Q: What is the target?

A: A putative GAF sensor protein from Actinoplanes, possibly a single domain of it. The site combines hydrophobic side chains from helices and strands with a polar loop.

Q: Here is the target sequence: MNTITTTELFSRLGQPARIQQIARYDVFDSTLQAQLDALSARTADLLGTPVSMVSVVLDSSQFIIGQHGVPGWMAEVQGTPAEWALCSHTVLAGEPYCIADGTVDPVHADNPLFAMAPIRSYAGVPLTDDSGHVLGAHCVIDVVPRTFTDADIATLTTGATEAMRLLTEHRTRPHPAG

And the starting 75-residue minibinder: GDEEREAYVFLLAQIAFLLYKQRRKLERIAGKDGDEEVVKEAKEVFYSKILKVLESNGIDVSKADYLFNFFMSLA

In silico complex, binder last:
């Protein structure tokens, strides 16, 4: 199992077609943010986790565009570097991605995030739009180790489907071709 | 202590500026701004906001142009 270098991560996340597709969505709209905050609160309640969020992952950053329970500095700046973001791995996988305990996980144990926040476990599902591009993830985070079940993933997937519906309602028109 | 607080503030400033640059990159791709306007705005944001936050928290800003170049190089 090989750790992805920062350069390789940026290259895979930064493919122009993916970034261009993300640019079609008004991801910073305040109405959308309120809707995704409510969705994240519902997912956190259903899964019994203190944290849930909806993210959009660019080439070098994760934007938190909806959230419940995100601690301190992450809530204030509303994002992280992409190399710290567990959702970057969900995006690259294109399928549900789970970490039962990040502090002993062979890929993630050295991630600075685990030293800076009380984060131990993660489950994320990709936000894939009708073009097939993965824009980001819907996820939950717990402060204790946890093995997320198939039922947990099904609940997350339902939330991810709703997040994509909301995002699609905020998809802006492209500029006319010149 | 002061050193730990300063390191924390410096790190948050780096993250905030990275997120600003990334948001502006996305807006440029959406057709909202030209490349030169985005770079000019980034410099203005750094000097008017980021640098002042660093200075008010006791971080040495005497080499502001080197700090700007460092913040611009963050990926």
């Amino acid at each position: 199992m090989n750790t992805i270098t920062t350069t390789e991560l940026f290259s895979r996340l930064g493919q122009p077609a993916r970034i261009q597709q993300i640019a079609r969505y008004d991801v910073f709209d305040s109405t959308l943010q309120a809707q995704l905050d409510a969705l994240s609160a519902r997912t956190a309640d259903l899964l019994g986790t203190p944290v849930s969020m909806v993210s959009v992952v660019l080439d070098s950053s994760q934007f938190i565009i909806g959230q419940h329970g995100v601690p301190g500095w992450m809530a204030e700046v509303q994002g992280t570097p992409a190399e710290w973001a567990l959702c970057s791995h969900t995006v690259l996988a294109g399928e549900p991605y789970c970490i039962a305990d990040g502090t002993v996980d062979p890929v993630h144990a050295d991630n600075p995030l685990f030293a800076m926040a009380p984060i131990r476990s993660y489950a994320g599902v990709p936000l894939t739009d009708d073009s097939g591009h993965v824009l980001g993830a819907h996820c939950v985070i717990d402060v204790v180790p946890r093995t997320f079940t198939d039922a947990d993933i099904a609940t997350l997937t339902t939330g991810a489907t709703e997040a994509m519906r909301l995002l699609t309602e905020h998809r802006t028109r492209p500029h006319p071709a010149g | 202590g002061d050193e730990e607080r300063e390191a924390y503030v410096f790190l948050l400033a780096q993250i905030a500026f990275l997120l600003y640059k990334q948001r502006r990159k996305l807006e440029r791709i959406a057709g909202k701004d030209g490349d030169e306007e985005v770079v000019k705005e980034a410099k203005e944001v750094f000097y008017s906001k980021i640098l002042k936050v660093l200075e008010s928290n006791g971080i040495d800003v005497s080499k502001a142009d080197y700090l700007f170049n460092f913040f611009m190089s963050l990926a």

How are its mutants judged?

A: Each is compared with the parent, the best design so far. None of these binders has been made or assayed; structures and outcomes alike are predictions.

Q: Take R to L at position 23, L to K at 26 and G to S at 31. Binder R23 touches target F28 and F63, L26 meets target I22, A23 and L58, and G31 grazes target H175. Better or worse?

A: Far worse, by prediction, with no reliable placement on the target. Putting a charge into a hydrophobic patch may contribute, but no change is isolated.

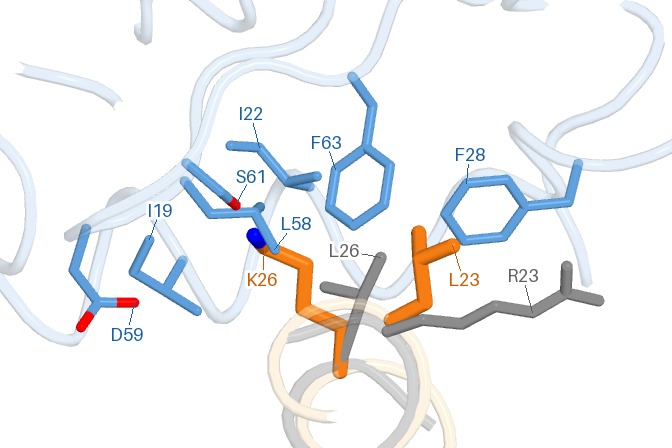
L to K at 26 and R to L at 23, overlaid on the parent's pose near target I22, F28, L58 and F63, with old side chains gray, new ones orange and target residues blue. In every panel, a dashed line is a polar contact in that particular model; a bond that most other predictions lack is treated as absent in the text.

Q: Would L to F at position 12, I to V at 15 and Q to K at 22 hurt? L12 and I15 touch target W73, I15 also meets P81 and W84, and Q22 hydrogen-bonds to target D59, S60 and S61.

A: Yes, they're predicted to hurt badly. No convincing complex emerges. Lysine may disrupt those hydrogen bonds, though the other changes could share the blame.

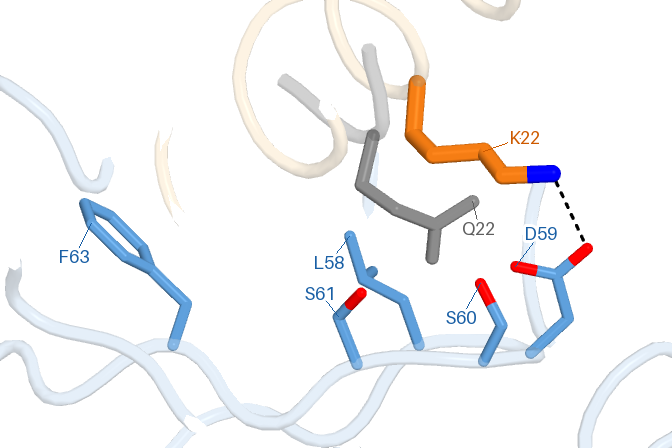
Q to K at 22, beside target D59, S60 and S61.

Q: Which way, if any, does I to F at position 15 move binding? That isoleucine lies against target W73, P81 and W84.

A: Predicted binding stays put. Phenylalanine keeps the same partners, suggesting room for a larger hydrophobic group. The parent stays.

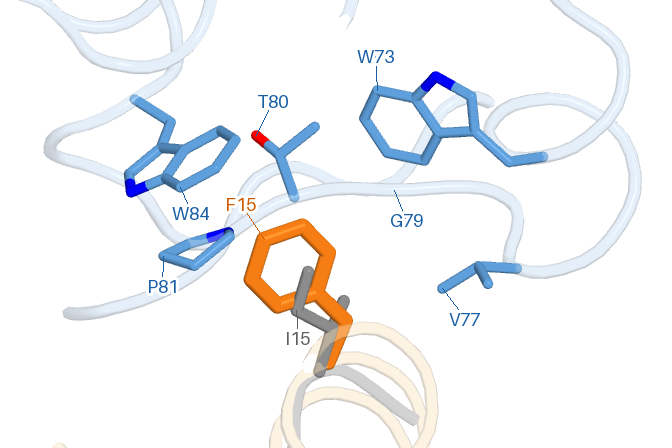
I to F at 15, among target W73, P81 and W84.

Q: Is a mutant with Q to F at position 22, L to R at 26 and I to L at 29 preferable? Q22 bonds to the target's polar loop, while L26 and I29 meet its helix around A23.

A: No, the parent is expected to bind far better. The mutant has no dependable pose, perhaps because it trades away both hydrogen bonds and hydrophobic packing.

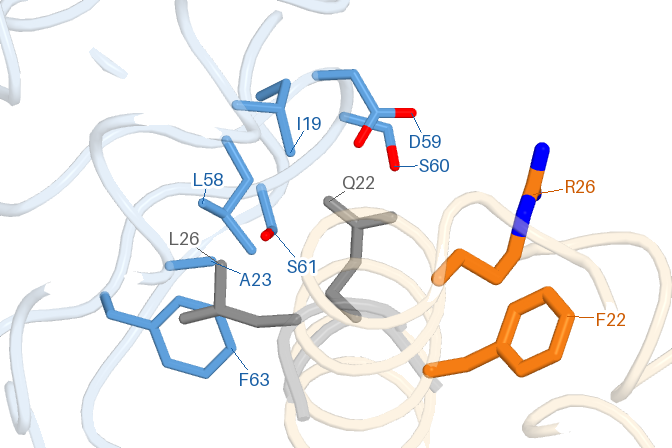
Q to F at 22 and L to R at 26, overlaid on the parent's pose near target A23, L58 and S61.

Q: How does Q to G at position 14 compare? Q14 has no steady target contact.

A: About the same in the model, so it isn't kept. Glycine makes no contact either, and binder A75 loses target F10, apparently at little cost.

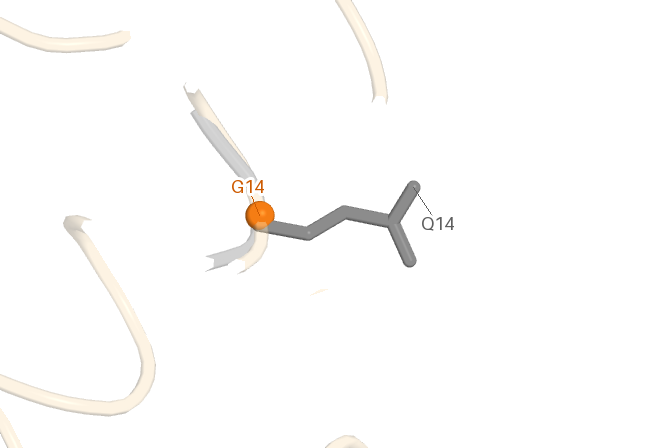
Q to G at 14, with no target residue nearby.

Q: Does R to P at position 23 do harm? The arginine rests against target F28 and F63.

A: Yes, severe harm is predicted, and the binder's placement becomes uncertain. Proline lacks a backbone amide hydrogen and probably distorts the first helix.

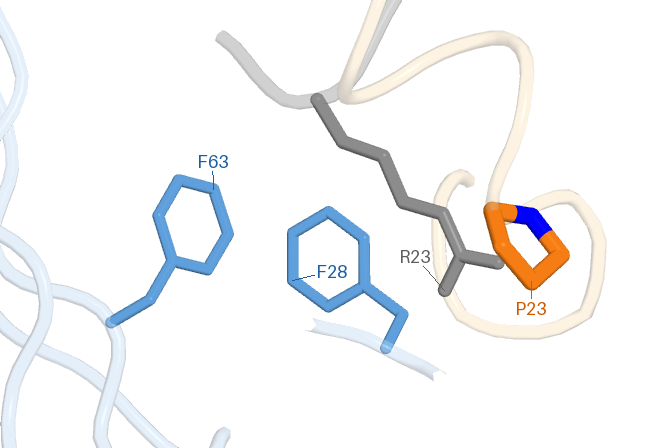
R to P at 23, overlaid on the parent's pose by target F28 and F63.

Q: Where does A to V at position 75 take binding? This terminal alanine touches target F10.

A: Essentially nowhere, as computed. Valine keeps that seemingly peripheral contact, and the parent stands.

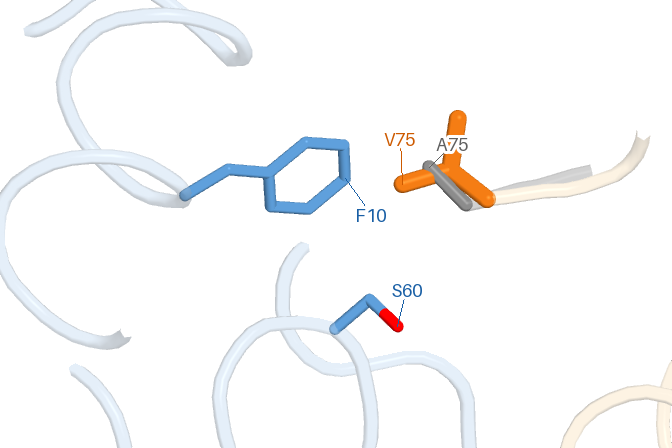
A to V at 75, near target F10 and S60.

Q: Would F to H at position 68 be preferred? F68, in the third helix, has no steady target contact.

A: Yes, predicted binding is far better, and this becomes the parent. H68 doesn't engage the target either, but binder I15 gains target T80, L18 gains S61, and K49 hydrogen-bonds to the target's V77 backbone, while A75 loses F10. The helices may settle differently; the contacts don't explain why.

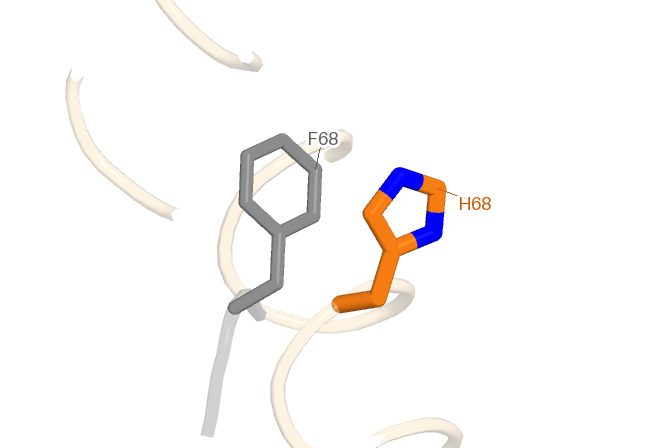
F to H at 68, with the old binder overlaid on the new pose and no target residue nearby.

Q: Consider L to V at position 19, R to P at 23 and L to G at 26. L19 touches target F63, V77 and G79; the others cover the target patch around F28 and L58. Better or worse?

A: Worse; predicted binding drops sharply, with no trustworthy pose. Proline and glycine likely destabilize the helix while stripping away packing.

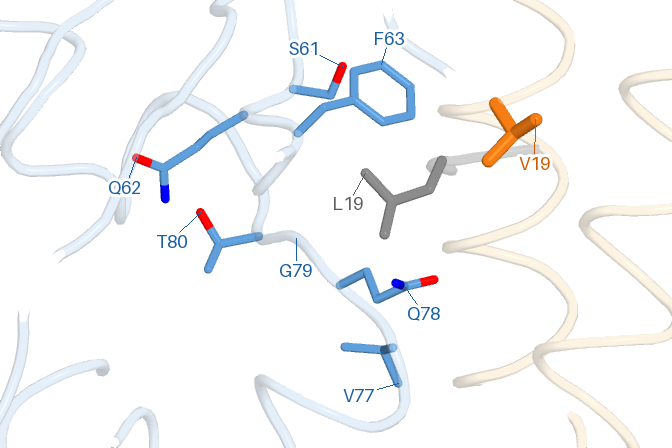
L to V at 19, overlaid on the parent's pose near target F63, V77 and G79.

Q: Would L to Y at position 18, L to I at 19 and K to V at 52 hurt? L18 touches target S61 and P81, L19 sits by target F63, and K52 meets target E76.

A: Yes, a large loss is expected. Y18 hydrogen-bonds to target S60 and binder I19 adds target T80, but position 52 loses E76 and K49 loses V77. Those second-helix losses may outweigh the gains.

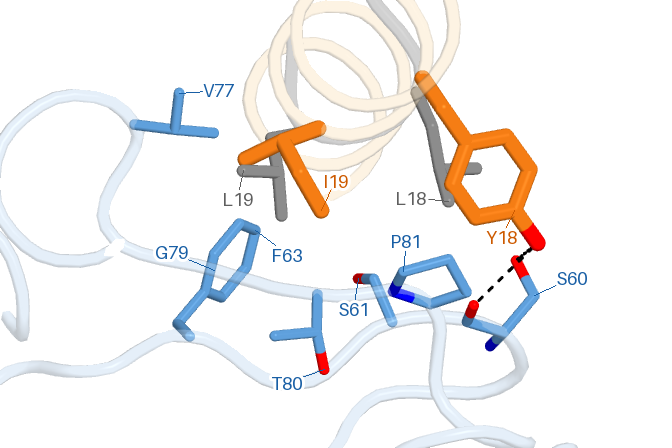
L to I at 19 and L to Y at 18, near target S60, F63 and T80.

Q: In what direction does R to F at position 23, against target F28 and F63, move binding?

A: Steeply downward, in the prediction. Phenylalanine keeps F28 but loses F63, and binder L11 loses target M116. Arginine's long, flexible chain seems better at spanning both rings.

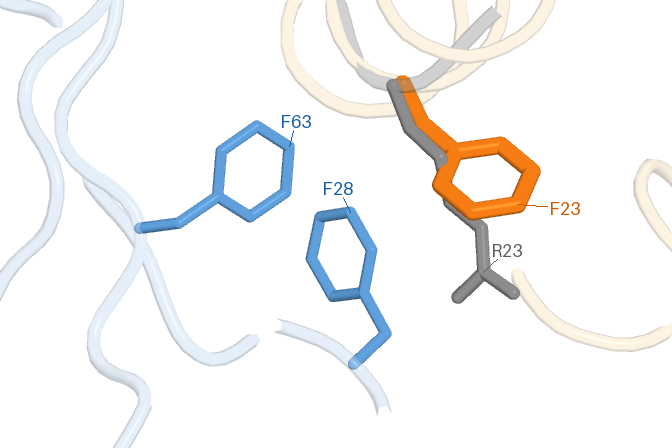
R to F at 23, beside target F28 and F63.

Q: Would L to Q at position 18, L to H at 19 and R to K at 23 be favored? The old residues cover target S61, P81, V77, G79, F63 and F28.

A: No, predictions strongly favor the parent. Q18 hydrogen-bonds to target S60 and H19 to the V77 backbone, but K23 misses F63. New polar bonds apparently don't repay the lost hydrophobic packing.

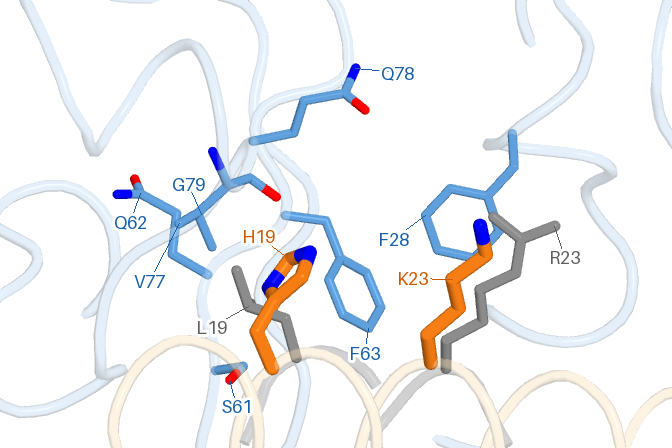
L to H at 19 and R to K at 23, near target F28, F63 and V77.

Q: Is L to F at position 12 better or worse? The leucine touches target W73.

A: Far worse, as modelled. The ring keeps W73 and adds target M116, but binder I15 loses T80 and S56 loses its hydrogen bond to target E76. Extra bulk may shift the binder.

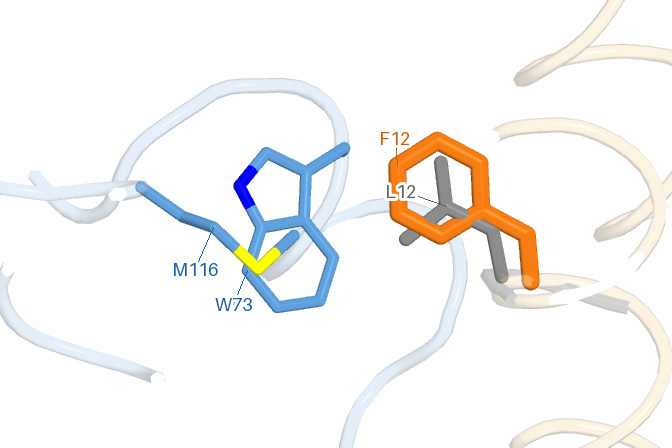
L to F at 12, beside target W73 and M116.

Q: Would V to H at position 53 weaken binding? V53 only brushes target E76 and V77.

A: Yes, greatly, by prediction. Histidine reaches target G72, W73 and E76, while binder L11, I15 and L18 each lose a partner. It may wedge the first helix out of place.

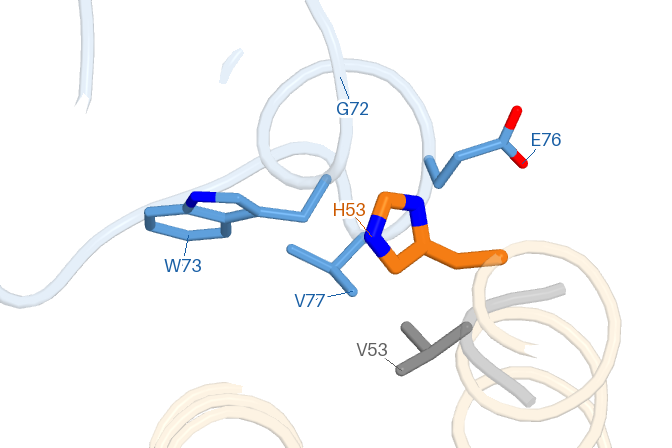
V to H at 53, near target G72, W73, E76 and V77.

Q: Which way does binding go with L to F at position 11, A to D at 42 and V to I at 45? Only L11 steadily touches the target, at W84 and M116.

A: Far downward, as computed. F11 keeps both partners, but binder I15 loses T80, L18 loses S61, and K49 swaps its V77 hydrogen bond for target Q78. Either crowding or altered helix packing could be responsible.

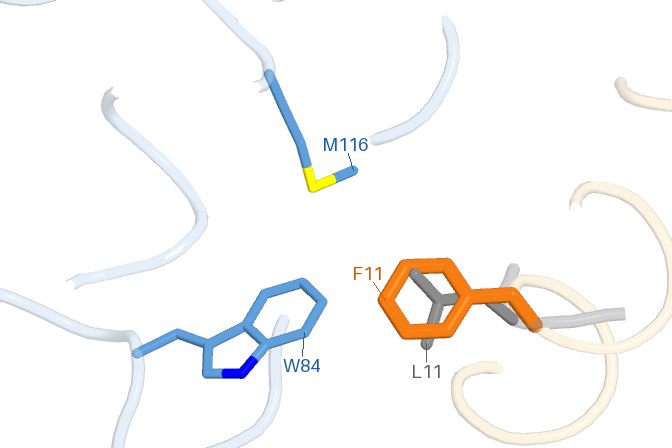
L to F at 11, beside target W84 and M116.

Q: Would Q to E at position 22, K to R at 25 and V to E at 61 be preferred? Q22 bonds to the target's polar loop, K25 forms a salt bridge with target D59, and V61 has no steady contact.

A: Yes, it's predicted to bind better and becomes the parent. R25 keeps the bridge, binder L18 gains target S60, and L26 gains F28. E22 retains a hydrogen bond to target S61 but loses the others and sits near the like-charged D59. The contacts don't clearly explain the gain, and no single change can take credit.

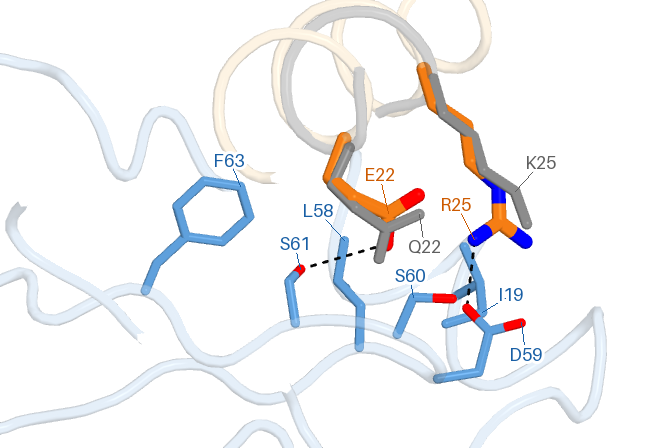
Q to E at 22 and K to R at 25, near target L58, D59 and S61.

Q: Which design is best overall?

A: The one carrying F to H at 68, Q to E at 22, K to R at 25 and V to E at 61, predicted to bind far better than the start: GDEEREAYVFLLAQIAFLLYKERRRLERIAGKDGDEEVVKEAKEVFYSKILKVLESNGIDESKADYLHNFFMSLA

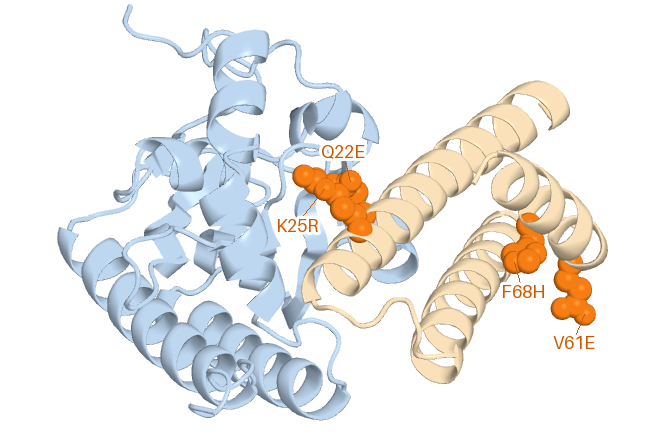
The final complex, with the target pale blue, the binder pale orange and side chains differing from the start as orange spheres.

Q: What does this target want from a binder?

A: The predictions favor a first helix with an aliphatic face: L11, L12, I15, L18 and L19 over target M116, W73, W84, P81 and F63, then L26 and I29 around target A23. They favor arginine at 23, spanning target F28 and F63. The best design also has a hydrogen-bonding side chain at 22, a positive charge at 25 for target D59, and K49, K52 and S56 along target E76 and V77. Histidine at 68 appears to help indirectly.

They disfavor proline at 23 and bulky rings at 12, 23 or 53, though 15 tolerates one. Charge at 26 also looks risky, but is seen only alongside other changes.